Nanobody variants against a bacterial peroxiredoxin

Target peroxiredoxin: MANSLGIFVTNPDNMQHIMGVTKAAKAKGIKVKVFFTWSGTKLTQDPAWSELVKLADDVSICADSYKKMGFNVEDVPEGLTTEKMATQAQHGDIIENYERYMTL

Starting nanobody, numbered sequentially along the chain: QVQLVESGGGLVQAGGSLRLSCAASGFTVSDWNMAWFRRAPGKEREFVAAIFAVRGLTFYTDSVKGRFTISRDHAKNTVSLQMNSLRPEDTAVYYCATQKEGSEKRYWGQGTRVTVSA

Predicted complex (target, then binder):
């Protein structure tokens, strides 16, 4: 049985906590998906962003939220492909397919 | 002893509306993440909508956005799904589900059948 954790990131205040949880989960062999939405998409600019993207098994962002935060959707965040510029449907993927999930 | 009991399903014509209700016991609905899933004939169960304990944040699958509204009522300890502008492809058994943040355990209701006729 695979162990898995989904993380919904909805505000910009918790990058160090997100990193800490992700590191702990990966150290235990847990599959980690992180989805950034609403003001959490500001964390694409955080100094730890590229480290998080390399550490997690899957990272995507809500493109609409990214645009609403003032970013150009053509400026794909470091480490992501255009397919990771996603929609709110990523909530469903985590809820359906990950054993545990949390909101930060 | 968490329990979820759905009600409000039935037959409705396309373009119509229906309100599903999920009565919860064994926990307070505002403290856990609540969701609706559905299973159409011949298909796997799919996510429809969720309302999270954290600030009551709501999420919807793309095909229902703008037509369905999830809400909760603390006094009745219920979660509801208001379904408007119904289409035949919304025909499914609808399930209420809940999961505490960070827990592996997800609880399911028995489902309520919704049939949308052309």
């Amino acid at each position: 049985m695979a162990n898995s954790l989904g993380i919904f990131v909805t505000n910009p205040d918790n990058m160090q906590h997100i990193m800490g949880v992700t590191k702990a989960a990966k150290a235990k062999g847990i599959k980690v998906k992180v989805f950034f939405t609403w003001s959490g998409t500001k964390l694409t600019q955080d100094p730890a962003w590229s480290e998080l993207v390399k550490l997690a098994d899957d990272v995507s962002i809500c493109a609409d939220s990214y645009k609403k935060m003032g970013f150009n959707v053509e400026d794909v965040p470091e480490g992501l492909t255009t397919e990771k510029m996603a929609t709110q449907a990523q909530h469903g993927d985590i809820i359906e397919n990950y054993e545990r999930y949390m909101t930060l | 002893q968490v329990q979820l009991v759905e009600s409000g399903g039935g037959l409705v014509q396309a373009g119509g509306s229906l309100r599903l209700s999920c009565a919860a016991s064994g926990f307070t609905v505002s403290d856990w993440n609540m969701a609706w899933f559905r299973r159409a004939p011949g298909k796997e169960r799919e996510f429809v909508a969720a309302i999270f304990a954290v600030r009551g944040l709501t999420f919807y699958t793309d095909s229902v956005k703008g037509r369905f509204t999830i809400s909760r009522d603390h006094a009745k300890n219920t979660v509801s799904l208001q379904m408007n502008s119904l289409r035949p492809e919304d025909t499914a058994v609808y399930y209420c589900a809940t999961q505490k943040e960070g827990s592996e355990k997800r609880y399911w209701g028995q489902g309520t059948r919704v049939t949308v006729s052309a």

All structures and binding changes here are computed from predicted complexes, not measured.

1. The nanobody mutation F59->R is predicted to weaken binding relative to the starting design. F59, in CDR2, rests against target W38 and H91. The mutant cannot be placed reliably on the target, so its contacts are unknown, but a long, positively charged side chain may be a poor match for these two rings.

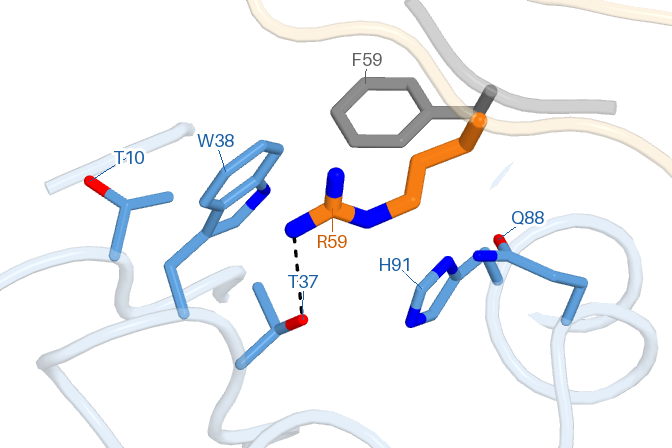
F59->R near target W38, Q88 and H91, with the old side chain gray, the new one orange and target residues blue. These views use one predicted model apiece and draw its polar contacts as dashes; the description keeps to bonds found in a majority of the models.

2. T58->F, E101->Y and G102->D together come out behind in the prediction. In CDR3, E101 hydrogen-bonds to target T103 and G102 pairs backbone to backbone with target Y101, while T58 in CDR2 only grazes target W38. Disturbing the CDR3 bonds is a plausible cost, though the mutant has no dependable structure to confirm it.

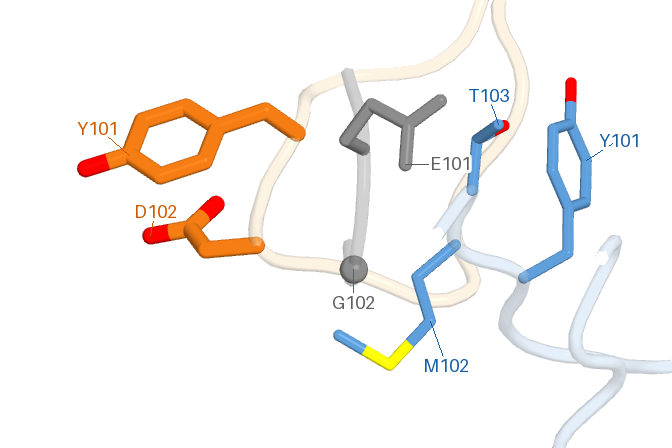
E101->Y and G102->D, overlaid on the earlier pose beside target Y101, M102 and T103.

3. The mutant with R55->Q, S103->R and E104->G is predicted to bind more weakly. R55 in CDR2 hydrogen-bonds to target T10, and E104 in CDR3 forms a salt bridge with target R100, which nanobody S103 brushes. The new arrangement is uncertain, but removing an acid and adding an arginine there could turn attraction into repulsion.

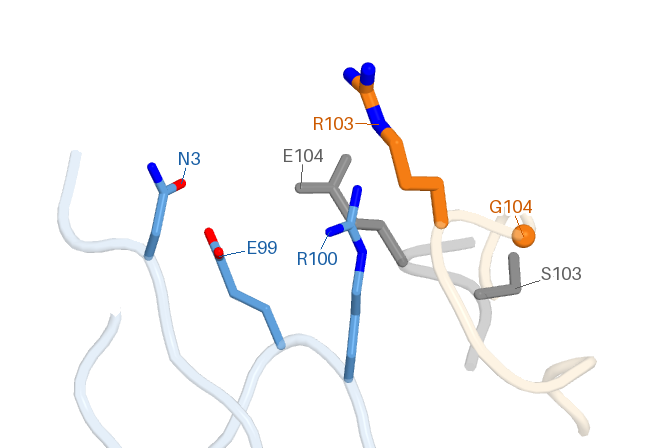
E104->G and S103->R, overlaid on the earlier pose near target E99 and R100.

4. T58->I, E104->D and R106->K come out far ahead in the prediction, and this mutant becomes the current lead. In CDR3, R106 lies against target I95 and bonds to its backbone, whereas K106 bonds to the backbones of both target I95 and Y98. Lysine's compact ammonium group may suit the carbonyls exposed at this helix end. D104 keeps the salt bridge to target R100 and adds contact with target E99. I58 stays peripheral, while neighboring L57 gains contact with target W38. This comparison alone cannot divide the credit.

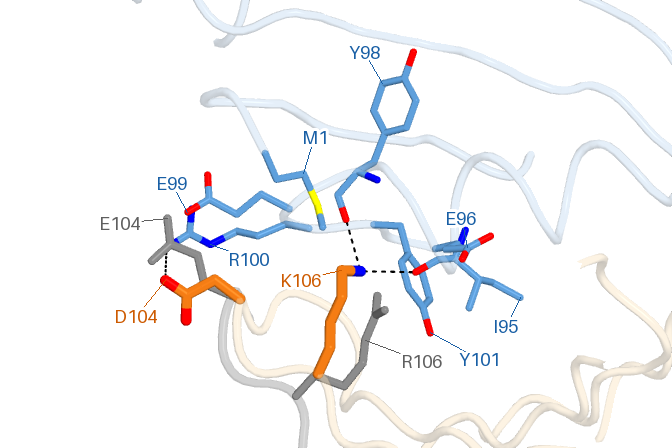
R106->K and E104->D with target I95, Y98, E99 and R100.

5. V54->S, D104->R and K106->Y are predicted to weaken binding greatly relative to the current lead. They replace a CDR2 valine touching target T103, the acid paired with target R100, and the lysine bonded to the target backbone. No reliable pose emerges, although an arginine facing target R100 is a likely liability.

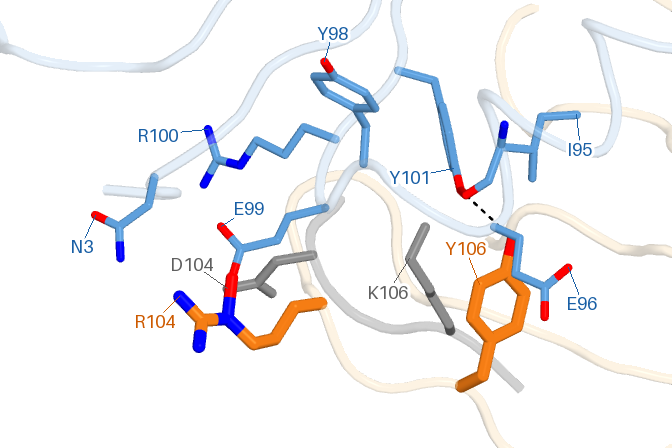
K106->Y and D104->R with target I95, Y98, E99 and R100.

6. With E101->D and K106->R, the prediction falls far behind. Both mutations preserve charge but alter reach, where E101 bonds to target T103 and K106 to the backbone of target I95 and Y98. The mutant's contacts are unresolved, but charge alone appears insufficient at one or both sites.

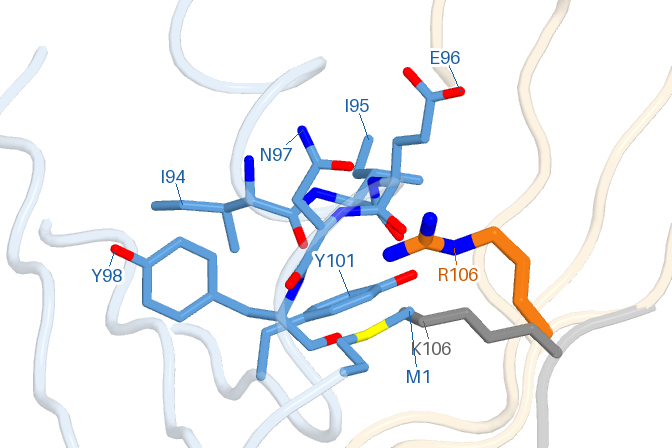
K106->R, overlaid on the earlier pose near target I95, E96 and Y98.

7. Combining F52->G with S103->I sharply weakens predicted binding. F52, in CDR2, covers a hydrophobic patch formed by target F8, I95 and Y101, and glycine has no side chain to do so. That is a likely cause, but the complex is too uncertain to interpret, and S103->I may contribute.

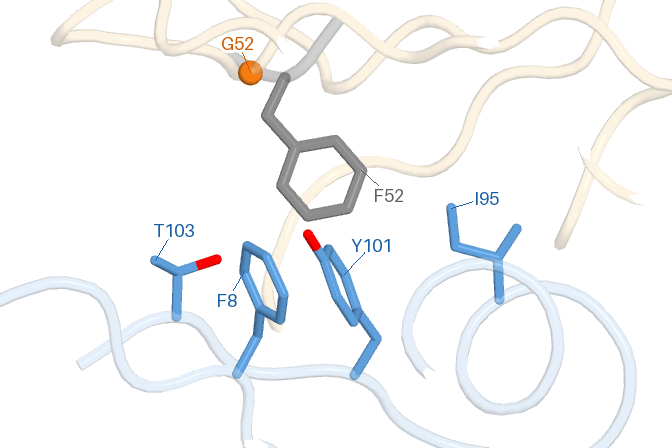
F52->G with target F8, I95, Y101 and T103.

8. N33->I, I58->M and D104->T leave predicted binding about level and are not kept. In CDR1, N33 touches and hydrogen-bonds to target Y101; I33 bonds to it through the backbone and also reaches target F8 and I95. T104 still touches target R100 but loses the salt bridge, and M58 remains marginal. Among other shifts, nanobody F52 trades target I95 and Y101 for H91, and nanobody E101 loses a bond to target T103. Gains and losses may cancel.

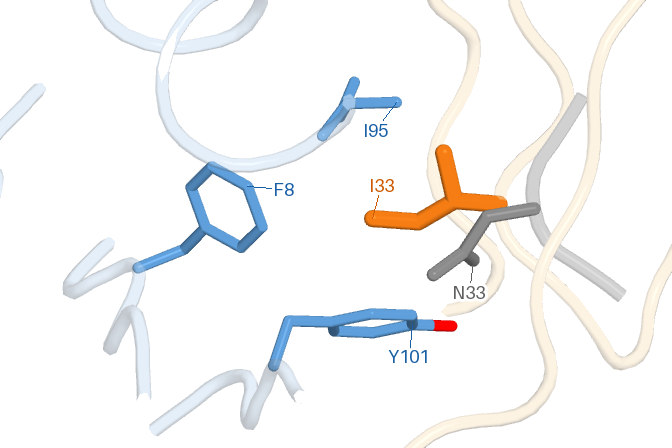
N33->I with target F8, I95 and Y101.

9. A53->S and G102->K are predicted to strengthen binding, and both enter the current lead. K102 retains glycine's backbone hydrogen bonds to target R100 and Y101 and adds contact with target M102, plausibly through its long hydrocarbon stem. Nanobody E101 also settles against target T103. S53, in CDR2, makes no persistent target contact, though an indirect contribution cannot be excluded.

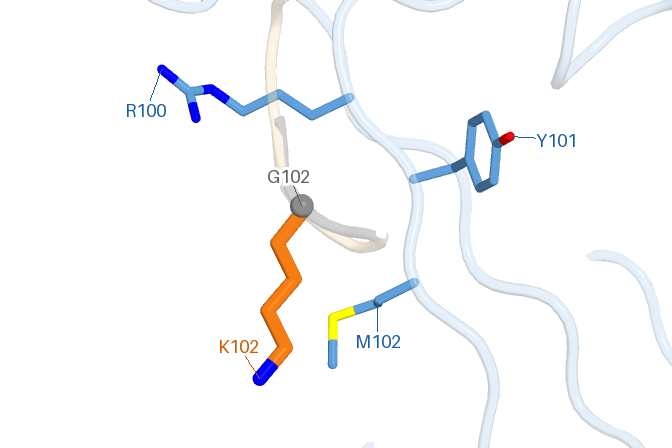
G102->K with target R100, Y101 and M102.

10. On its own, E101->D comes out far behind in the prediction. Aspartate keeps the hydrogen bonds to target T103 and the contact with target M102, but no longer packs against the threonine. Nanobody N33 also loses its bond to target Y101, and nanobody K102 its backbone bond to target R100. The shorter side chain may hold its partners only by pulling nearby residues out of position.

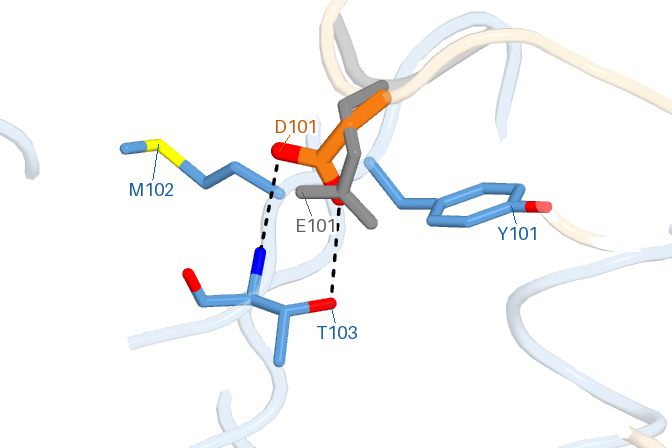
E101->D with target Y101, M102 and T103.

11. R55->M paired with E101->S is predicted to weaken binding substantially. Methionine cannot reproduce arginine's hydrogen bond to target T10, and serine is probably too short to span target M102 and T103 as glutamate does. Without a trustworthy pose, the two effects remain inferences, and either could dominate.

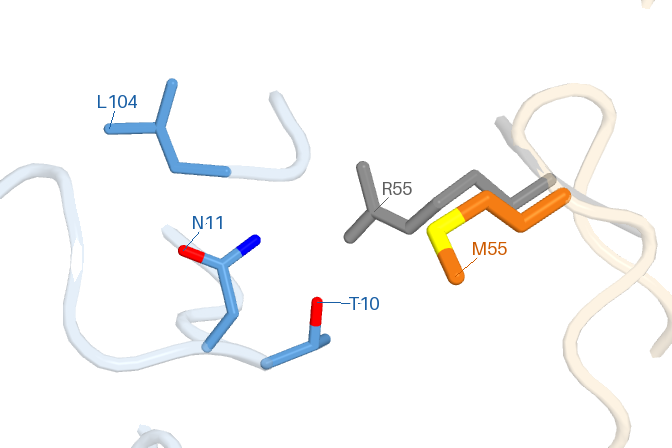
R55->M, overlaid on the earlier pose near target T10, N11 and L104.

12. L57->D, Q99->K and K106->Y put the mutant far behind in the prediction. L57 lies against target T10 and W38, while Q99 in CDR3 touches target Y101 and bonds to the backbone of target E99. The mutant's placement is unclear, but it may bury two new charges while giving up the bonds made by K106.

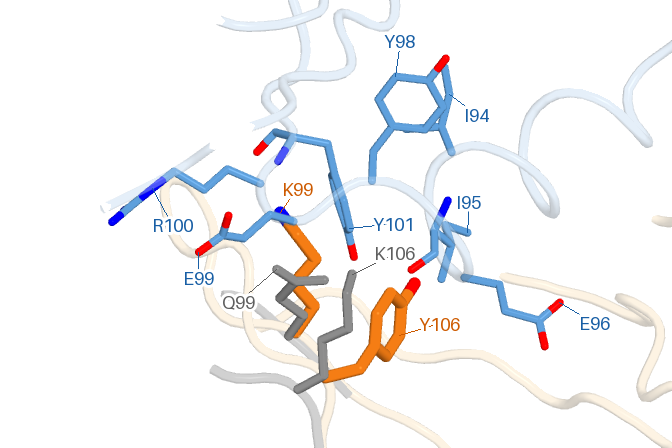
K106->Y and Q99->K, overlaid on the earlier pose near target I95, Y98, E99 and Y101.

13. F59->S is predicted to strengthen binding and joins the current lead. Serine gives up the ring's contact with target W38, stays against target H91, and hydrogen-bonds to both that histidine and target Q88. Nanobody F52 also shifts from target Y101 to H91. This polar helix face seems better served by a small hydroxyl than by bulky phenylalanine or arginine.

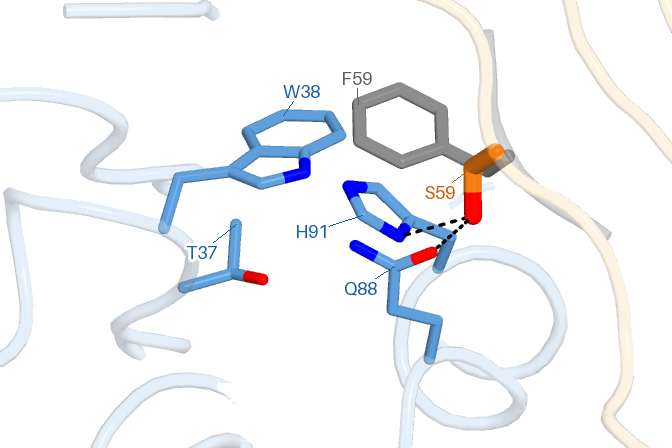
F59->S with target T37, W38, Q88 and H91.

14. K102->G and K106->R, both returns to starting residues, greatly weaken predicted binding. Glycine removes the side chain at the target M102 contact, and arginine replaces a lysine that now touches target E99 as well as bonding to the target backbone. The model does not settle on a pose, and both mutations may carry a cost.

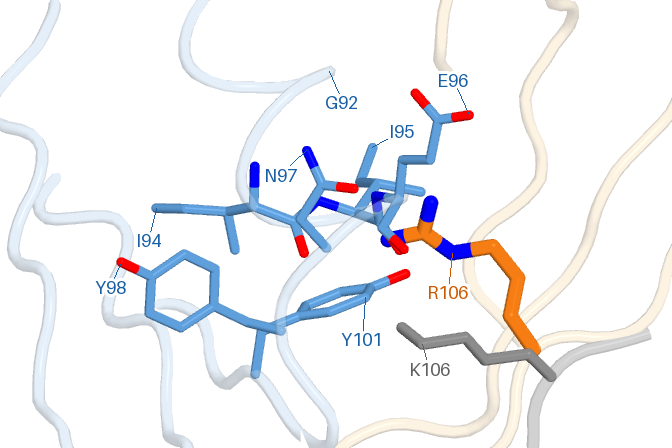
K106->R, overlaid on the earlier pose beside target I95, N97 and Y98.

15. The mutant carrying F52->L and S59->F comes out far behind in the prediction. L52 touches target H91 and T103 but leaves target F8 and I95. F59 contacts target T37, W38, Q88 and H91 without serine's hydrogen bonds. Nanobody F47 shifts from target H91 to I95, and nanobody E101 stops packing against target T103. Broader contact at position 59 apparently does not repay these losses.

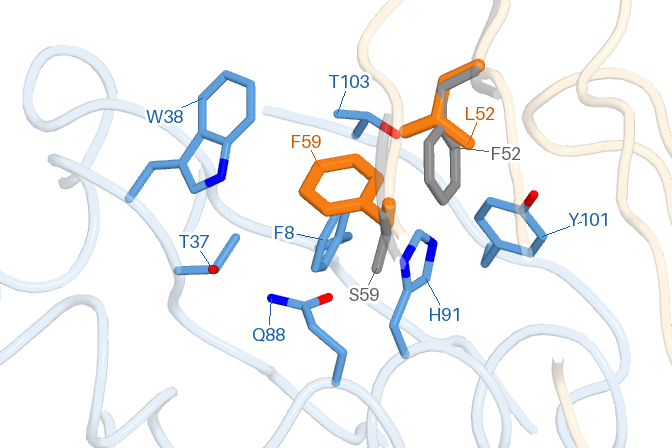
S59->F and F52->L with target F8, W38, Q88, H91 and T103.

16. R55->W alone is predicted to weaken binding markedly. Arginine hydrogen-bonds to T10 in a target loop, and a rigid, bulky indole may neither fit there nor reach the same partner. The mutant yields no reliable complex in which to check this.

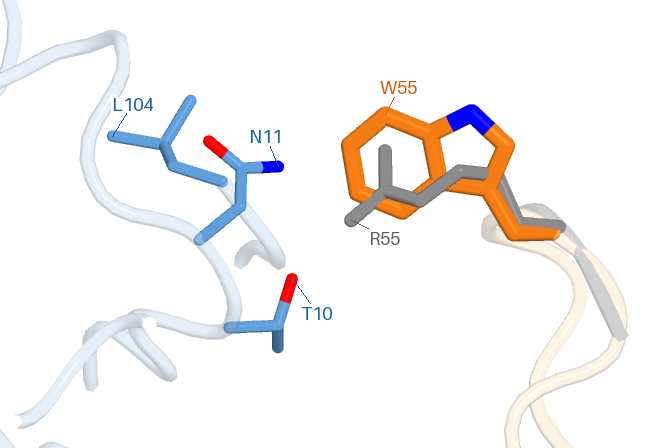
R55->W, overlaid on the earlier pose near target T10, N11 and L104.

17. F52->M, L57->F and K106->T together fall far behind in the prediction. They remove the ring lying on target F8, H91 and I95, enlarge the residue beside target T10 and W38, and shorten the one that reaches the target backbone. The resulting contacts are uncertain, and no single mutation can be blamed.

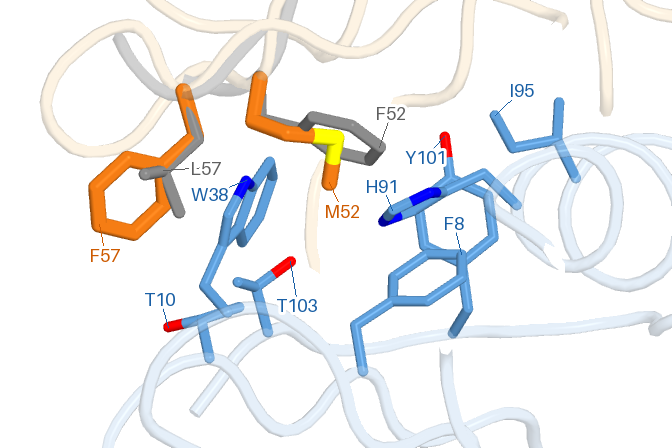
F52->M and L57->F, overlaid on the earlier pose near target F8, T10, W38, H91 and I95.

18. K106->R by itself greatly weakens predicted binding. K106 bonds to the backbone of target I95 and Y98, and although this mutant cannot be positioned with confidence, arginine in the starting design bonds only to the former. With charge unchanged, the result suggests that the broad, flat guanidinium group fits less well, and that lysine contributes to the gain in mutant 4.

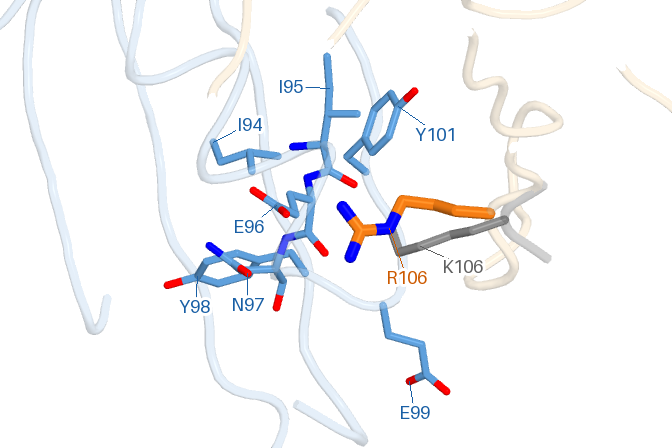
K106->R, overlaid on the earlier pose near target I95, Y98 and E99.

The best design overall is mutant 13, which comes out far ahead of the start in the prediction and has a confidently modelled interface. It carries A53->S, T58->I, F59->S, G102->K, E104->D and R106->K.

Its sequence: QVQLVESGGGLVQAGGSLRLSCAASGFTVSDWNMAWFRRAPGKEREFVAAIFSVRGLISYTDSVKGRFTISRDHAKNTVSLQMNSLRPEDTAVYYCATQKEKSDKKYWGQGTRVTVSA

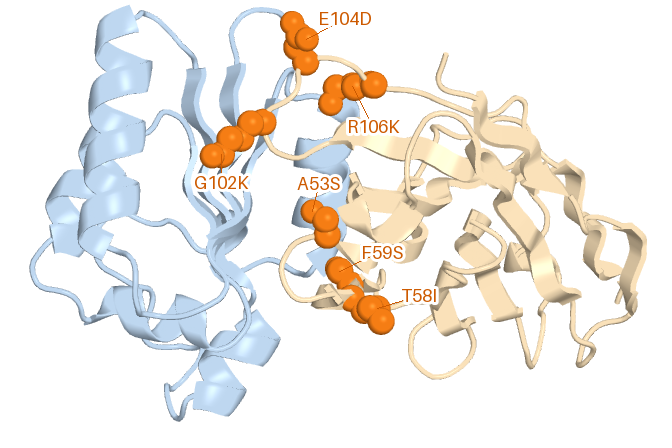
The whole final complex, with the target pale blue, the nanobody pale orange and side chains that differ from the start as orange spheres.

The predictions favor a binder whose CDR3 runs along the target strand from R100 to T103 and pairs with its backbone. The clearest preferences are glutamate at nanobody position 101, against target M102 and T103, and lysine at 106, bonding to the backbone of target I95 and Y98. Lysine at 102 and aspartate at 104 belong to favored combinations, but neither is tested alone, and one mutant loses the salt bridge at 104 without falling behind.

In CDR2, the predictions favor serine at 59 for target Q88 and H91, arginine at 55 for target T10 and, on evidence from combined mutations, phenylalanine at 52 over target F8 and I95 and leucine at 57 beside target W38. Nanobody N33 and Q99 support the interface at target Y101. Framework F37 and F47 cover the target helix around G92, and framework R45 pairs with target E96, though these three are never varied.

The predictions argue against E101->D and K106->R, however conservative they look, and against tryptophan at 55 or arginine at 59. Less directly, they also disfavor removing the ring at 52 or placing arginine at 103 or 104, next to target R100.